# A nanobody against a DUF5615 domain-containing protein

The nanobody covers one face of a helix near the C-terminus of its target, a DUF5615 domain-containing protein from Thermoprotei, along with a neighbouring loop and hydrophobic patch. This face is charged at one end and largely nonpolar at the other. All structures and binding effects described here are computed, and none is an experimental measurement.

Target sequence: MHRVRLVFDIPCIGFARRYKRVLEAKGIEVIIPSDGVARHDLSLHAYAVSRNAIVVTTDKRFPDPKIVLPMYTKEGKKPKYEKWHTALMKELRRLRAGFNATDKSDPFHY

Starting nanobody: EVQLQASGGGLVQAGGSLRLSCAASGSNFRTLAMAWYRQSPGKERELVAKSGILGTKIADSVKGRFTISNDAAKNTVDLQMNSLKPEDTAVYYCNATVSDRDDPDYDFDQVWGQGTQVTVSS

A model of the two together, with the target as the first chain:
């Protein structure tokens, strides 16, 4: 329908800067918020909502709409940005599939 | 597990307005999209409007008169219905496409509300 817009929480800004061109080549708008906006979860959430954007964060408690990237691997190390890119693209595909799902089911049949 | 509660229907005069609300509740889920469908007697159920974080769709028959909005953090969707016509009389059903929050490989499901009657008198 329209471009995907992503707003990046502070822990994800380094990833956003490195992958900005890659993501934009795929039609994804990358928004890196000012420090004033990003410092508080409520400010970042409100900013993202006003822009029809999804927050990319490492905080599972952040309000939806969000995409949560893992803060640590199972080995306790910070994930490489390539793994974050893979995780992000997988979640965007899931969100697109869920929105595009047609209603073929009859809710009164089991 | 996930349940939808809809409200806001009723009887209204032609030209009037109604606002339908729907909330999804349950544990360990996220909504990927929420929608309003309607069904008139003798007709098939039709999509009225659908909203998710990646976009919206509105049926041509209500474009300009109905507005959909959703709050993904609260798992709610509202349908503002203005300039209502007798042809809008129907049972309105909320629908949500949901997935397991903790399993990113889990397939998604569709969940339906009970329906709420909207009657527009001339």
């Amino acid at each position: 329908m329209h471009r995907v817009r992503l707003v990046f929480d502070i822990p994800c800004i380094g990833f956003a800067r490195r992958y900005k061109r890659v993501l934009e080549a795929k039609g994804i708008e990358v928004i890196i918020p000012s420090d004033g906006v990003a410092r508080h979860d409520l400010s970042l959430h409100a900013y993202a909502v006003s822009r029809n954007a999804i927050v990319v964060t490492t905080d599972k408690r952040f309000p939806d709409p969000k995409i949560v990237l893992p803060m640590y691997t199972k080995e306790g190390k910070k994930p490489k940005y390539e793994k974050w890119h893979t995780a992000l693209m997988k979640e965007l595909r899931r969100l697109r599939a869920g929105f595009n799902a047609t209603d073929k089911s009859d809710p009164f049949h089991y | 597990e996930v349940q939808l509660q809809a409200s806001g229907g009723g009887l209204v005069q032609a030209g009037g307005s109604l606002r339908l609300s729907c909330a999804a509740s349950g544990s360990n889920f996220r909504t990927l999209a929420m929608a309003w469908y309607r069904q008139s007697p003798g007709k098939e159920r039709e999509l009225v409007a659908k909203s998710g974080i990646l976009g919206t769709k509105i049926a041509d028959s209500v474009k300009g008169r109905f507005t959909i909005s959703n709050d993904a953090a609260k798992n709610t969707v509202d349908l503002q219905m203005n300039s209502l016509k007798p042809e809008d009389t129907a049972v309105y059903y909320c629908n949500a496409t949901v997935s397991d929050r903790d399993d990113p490989d889990y397939d998604f499901d569709q969940v339906w509300g009970q329906g709420t009657q909207v009657t527009v008198s001339s």

Numbering is sequential along each chain and follows no antibody scheme. Each variant is compared with the parent sequence, meaning the best design up to that point.

## The target's hydrophobic patch and Asp64 loop

I53G, in CDR2, is predicted to bind about as well as the starting design. Binder Ile53 rests against target Ile54, Pro65 and Leu95, whereas glycine only grazes Ile54. The large side chain apparently brings little net benefit, and the parent sequence stays as it is.

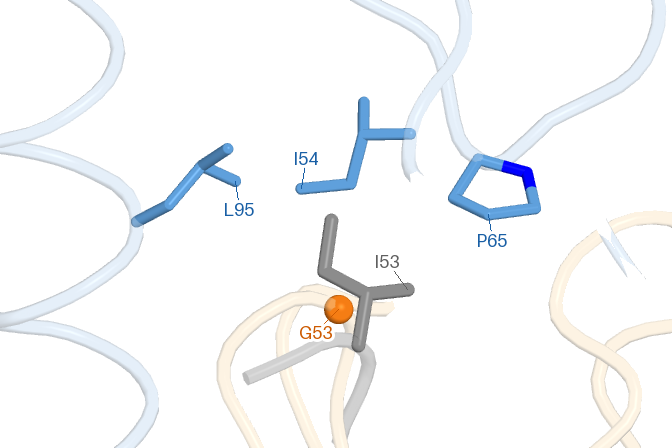
I53G beside target Ile54, Pro65 and Leu95, with the old side chain in gray, the new residue in orange and target residues in blue. Each close-up shows one of several predicted models, with close polar atoms joined by dashes; the text goes by what most predictions agree on, which may be fewer bonds.

R101L, in CDR3, also leaves predicted binding about the same and is not kept. Binder Arg101 forms a salt bridge with target Asp64 but lies near the positive Lys66, so attraction and repulsion may roughly cancel. Leucine makes no lasting contact. Elsewhere, binder Arg45 gains packing against target Phe108, while binder Leu32 and Ala72 lose theirs against target Gly98 and Pro65, respectively.

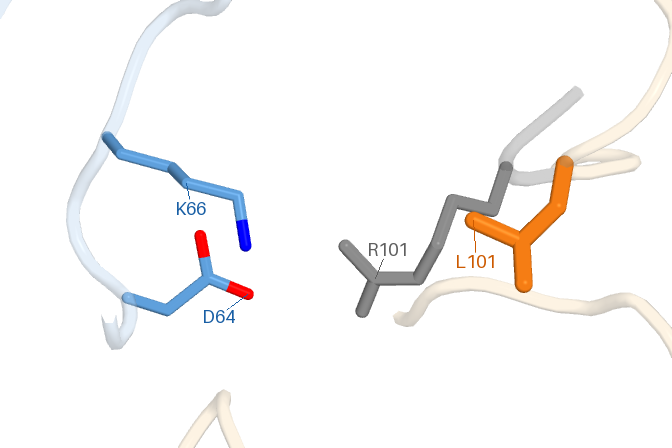
R101L with target Asp64 and Lys66.

With D103R, in CDR3, the nanobody is predicted to bind far worse. Binder Asp103 only brushes target Arg94, yet the arginine variant cannot be placed reliably on the target. Reversing the charge near a basic surface may cause repulsion or disturb the loop, though so faint a contact does not explain the size of the loss.

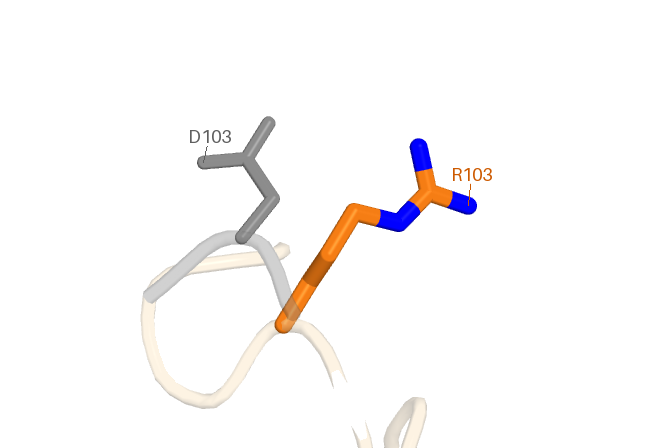
D103R, with no target residue close enough to be drawn.

## The helix face around target Gly98

L32Y, in CDR1, is predicted to bind better and becomes part of the parent sequence. Leucine touches only target Gly98, while tyrosine lies across Arg94, Leu95 and Gly98 and hydrogen-bonds to Arg94. Glycine leaves a flat spot on a helix, which plausibly suits an aromatic ring with a polar tip. Binder Phe108 also gains contact with target Arg94, and binder Gln110 and Trp112 reach target Asp103, although binder Arg101 loses its salt bridge.

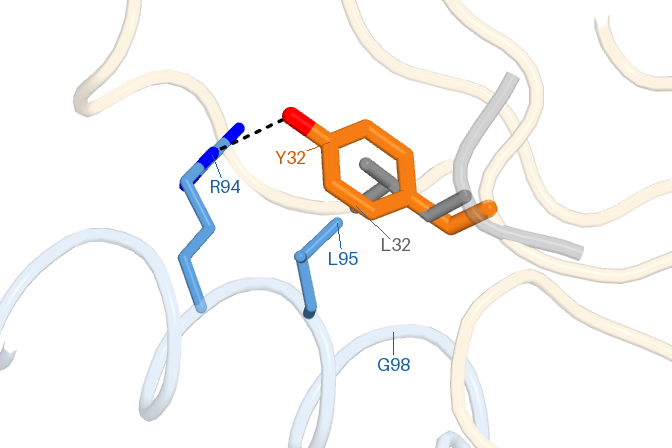
L32Y with target Arg94, Leu95 and Gly98.

The CDR3 variant F108L is predicted to bind far worse. Binder Phe108 spreads over target Arg94, Ala97, Gly98 and Ala101, about two helical turns, and with leucine no dependable binding arrangement emerges. The small target side chains here form a shallow surface that the phenyl ring seems to match closely.

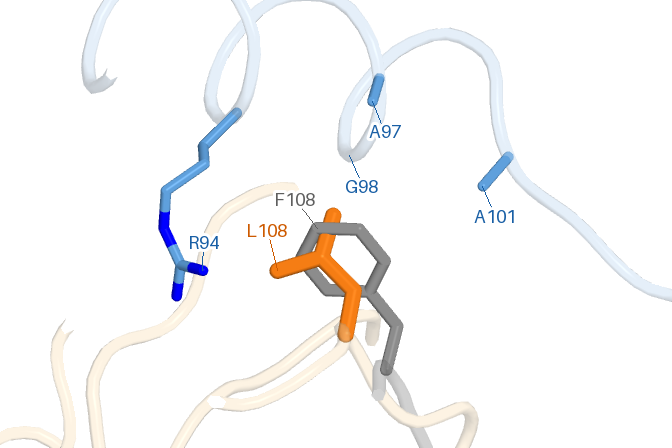
F108L with target Arg94, Ala97, Gly98 and Ala101.

## The flanks at target Phe99 and Lys90

G55N, in CDR2, makes no appreciable difference to predicted binding and is not carried forward. Binder Gly55 is only just in reach of target His2 and Phe99, and asparagine settles against Phe99. Binder Leu54 trades target Arg96 for Ile54, and binder Arg101 regains its salt bridge. There appears to be room for a side chain here, with little reward for filling it.

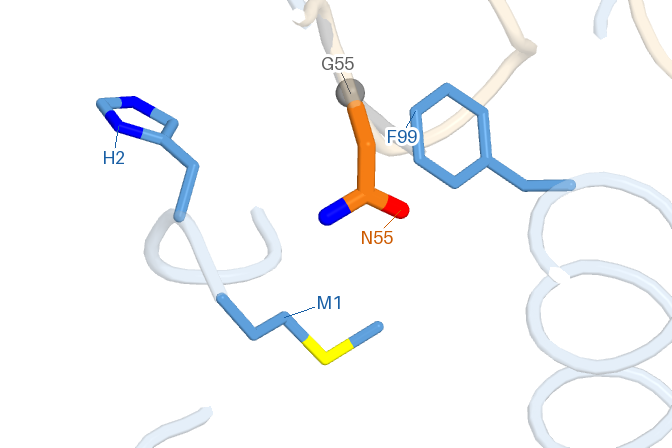
G55N with target Met1, His2 and Phe99.

Predicted binding is likewise about unchanged by P104Q in CDR3, so proline stays. The backbone of binder Pro104 hydrogen-bonds to target Arg94, whereas glutamine bonds to Lys90. The backbones of binder Asp103 and Asp105 take over at Arg94 as binder Tyr106 lets go. Binder Asp105 loses its salt bridge to Lys90 and Ile53 its contact with target Leu95, while binder Arg101 pairs with Asp64 again. The gains and losses seem to offset each other.

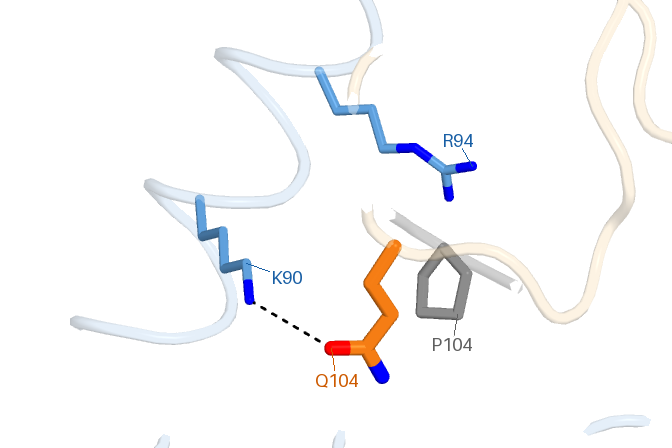
P104Q with target Lys90 and Arg94.

G52R, in CDR2, is predicted to bind much worse. Binder Gly52 makes marginal contact with target Phe99, and the arginine variant yields no trustworthy model of the complex. A long side chain may not fit here, or the loop may depend on the backbone freedom of glycine.

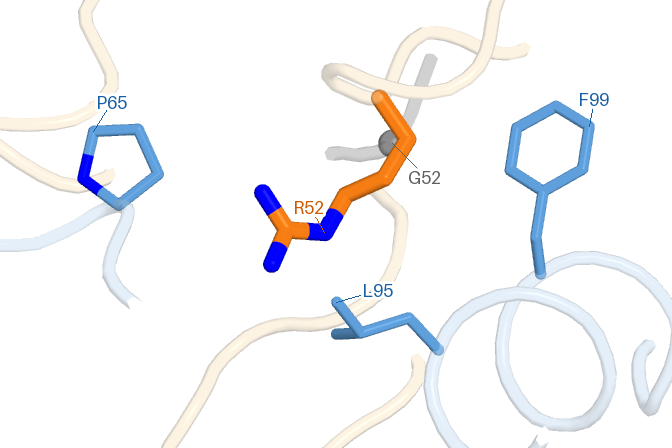
G52R with target Pro65, Leu95 and Phe99.

## The charged stretch from target Lys90 to Arg94

The CDR3 variant Y106G is predicted to bind better, and the substitution joins L32Y in the parent sequence. Both tyrosine and glycine hydrogen-bond to target Arg94 through the backbone, so that bond needs no ring. Binder Arg101 replaces Arg30 as the partner of target Asp64, and binder Trp112 loses its hydrogen bond to target Asp103. These exchanges do not clearly explain the gain, but glycine may let CDR3 settle with less strain.

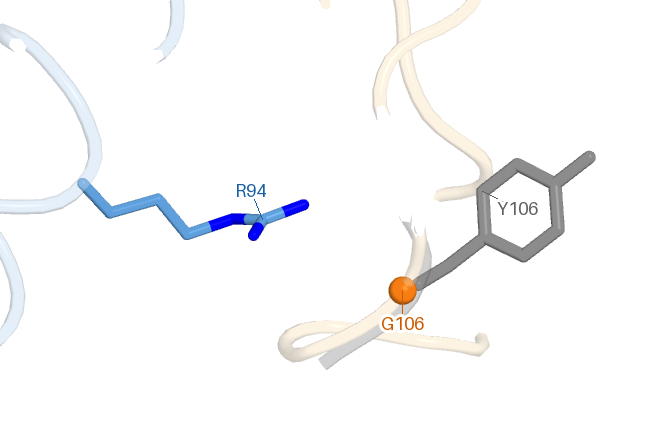
Y106G with target Arg94.

R30G, in CDR1, is predicted to bind worse. Binder Arg30 forms a salt bridge with target Glu91 and a hydrogen bond to the backbone of Lys66, and glycine keeps neither. The likely cost is the loss of a long, positive side chain able to reach an acidic residue on the helix.

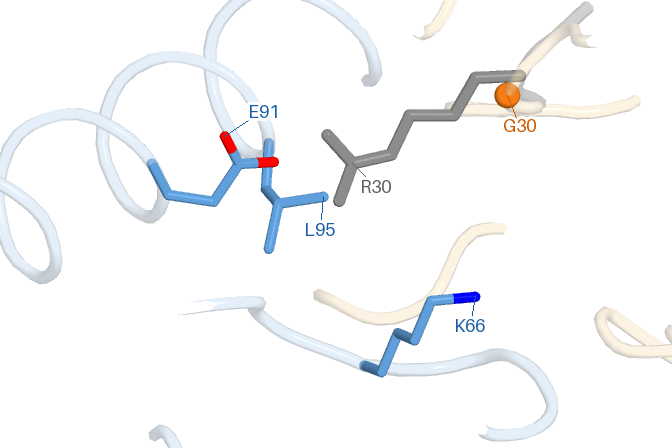
R30G with target Lys66, Glu91 and Leu95.

The conservative CDR3 substitution D105E is predicted to bind on a par with the parent sequence and is not adopted. Both acids form a salt bridge with target Lys90, and the longer glutamate also lies against it. The charge pair apparently tolerates either length.

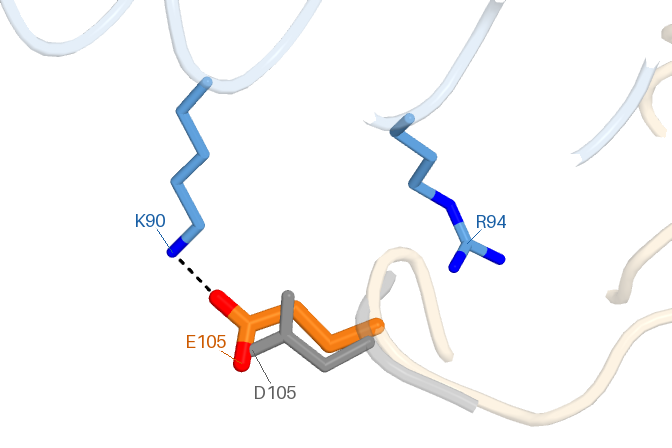
D105E with target Lys90 and Arg94.

S99K, also in CDR3, worsens predicted binding. Binder Ser99 hydrogen-bonds to target Arg94, while lysine finds no stable partner. Binder Gly106 and Phe108 lose their contacts with Arg94 too, although Pro104 gains packing against it. A long, positive side chain beside this arginine probably unsettles the network around it.

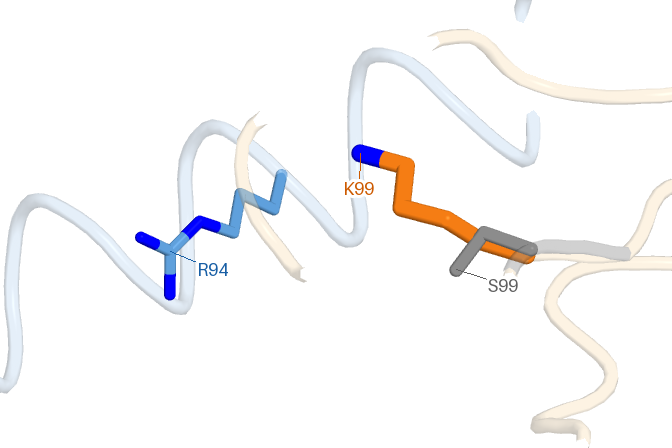
S99K with target Arg94.

## The nonpolar surface around target Leu95 and Phe99

G55T, in CDR2, is essentially neutral for predicted binding, and glycine is retained. Like asparagine, threonine turns a glancing contact with target Phe99 into packing, again without evident benefit. Binder Arg30 loses its hydrogen bond to target Lys66, and binder Arg101 no longer sits close to that lysine.

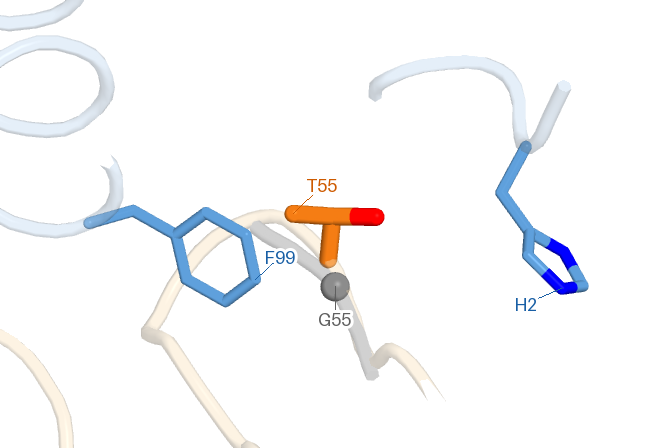
G55T with target His2 and Phe99.

F108W, in CDR3, is predicted to bind far worse. Tryptophan still covers target Arg94, Ala97 and Gly98 but misses Ala101, and binder Ser99 loses its hydrogen bond to Arg94. Since both a smaller aliphatic residue and a larger aromatic one fare badly, the site seems to select for the particular shape of phenylalanine.

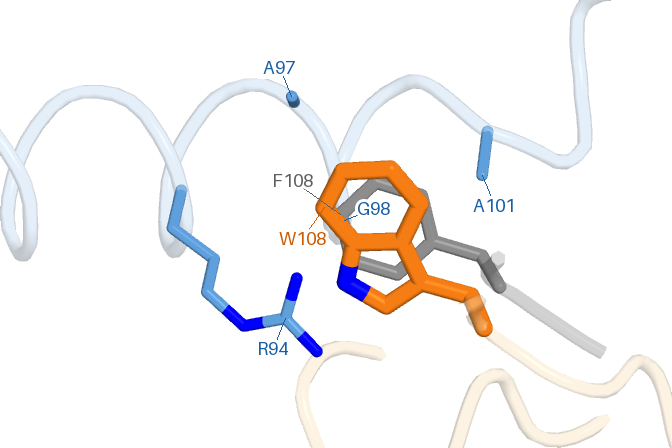
F108W with target Arg94, Ala97, Gly98 and Ala101.

With I53A, in CDR2, the nanobody is predicted to bind better, and the substitution is carried forward. Alanine keeps the packing against target Ile54 and gives up Pro65 and Leu95. A methyl group may preserve a contact that glycine nearly loses while avoiding crowding by isoleucine. Binder Arg30 also loses its bond to target Lys66, which suggests that its salt bridge to Glu91 is the more useful interaction.

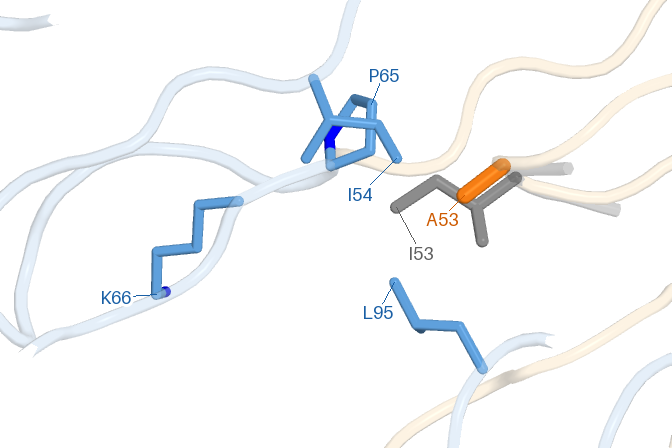
I53A with target Ile54, Pro65, Lys66 and Leu95.

Next door in CDR2, G52I makes predicted binding far worse. Isoleucine presses on target Phe99, which glycine only skims, but the nanobody shifts on the target. Binder Ala33 loses contact with Phe99, and binder Leu54 parts from target Leu95 and Arg96. Taken with G52R, this suggests that bulk here, charged or not, prevents the neighbouring residues from seating.

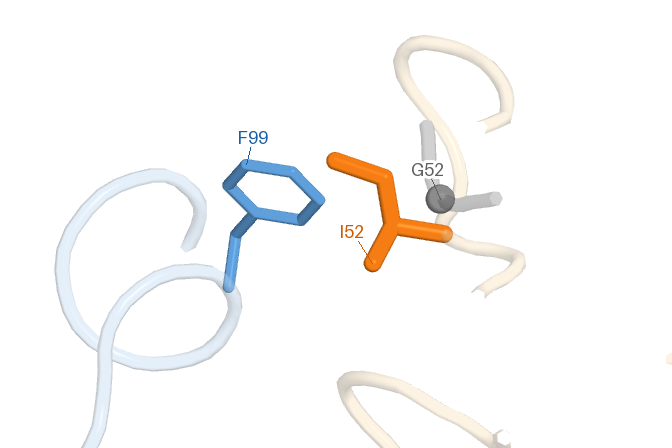
G52I with target Phe99.

## The interface as a whole

The best design is L32Y+I53A+Y106G. It is predicted to bind far better than the starting nanobody, and its interface is modelled with confidence.

Final sequence: EVQLQASGGGLVQAGGSLRLSCAASGSNFRTYAMAWYRQSPGKERELVAKSGALGTKIADSVKGRFTISNDAAKNTVDLQMNSLKPEDTAVYYCNATVSDRDDPDGDFDQVWGQGTQVTVSS

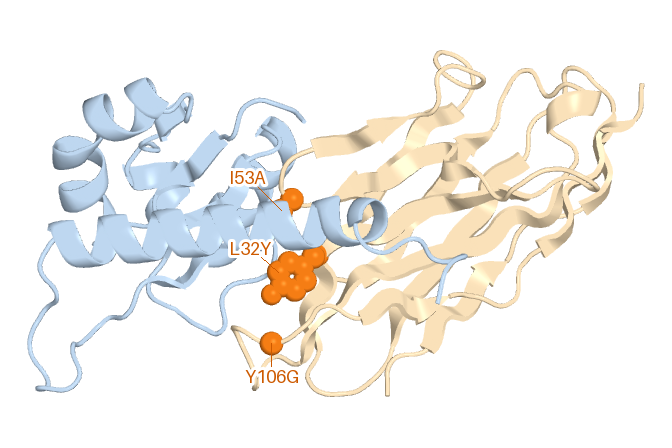
The final complex, with the target in pale blue, the binder in pale orange and the side chains that differ from the start as orange spheres.

The predictions favor two aromatic rings on the flat helix face around target Gly98: tyrosine at binder position 32 and phenylalanine at 108. Target Arg94 is a hub that touches both rings and hydrogen-bonds with binder Tyr32, the small polar Ser99 and the CDR3 backbone, where glycine is preferred to tyrosine at 106. At the charged end, the models favor binder Arg30 opposite target Glu91 and accept either acid at binder position 105 opposite Lys90.

In CDR2 they favor small residues, Gly52 and Ala53, next to the Leu54 that rests on the hydrophobic patch. Binder positions 55, 101 and 104 tolerate the substitutions tried. The changes to avoid, according to the predictions, are bulk at 52, a smaller or larger side chain at 108, loss of the arginine at 30, and positive residues at binder positions 99 or 103, near target Arg94.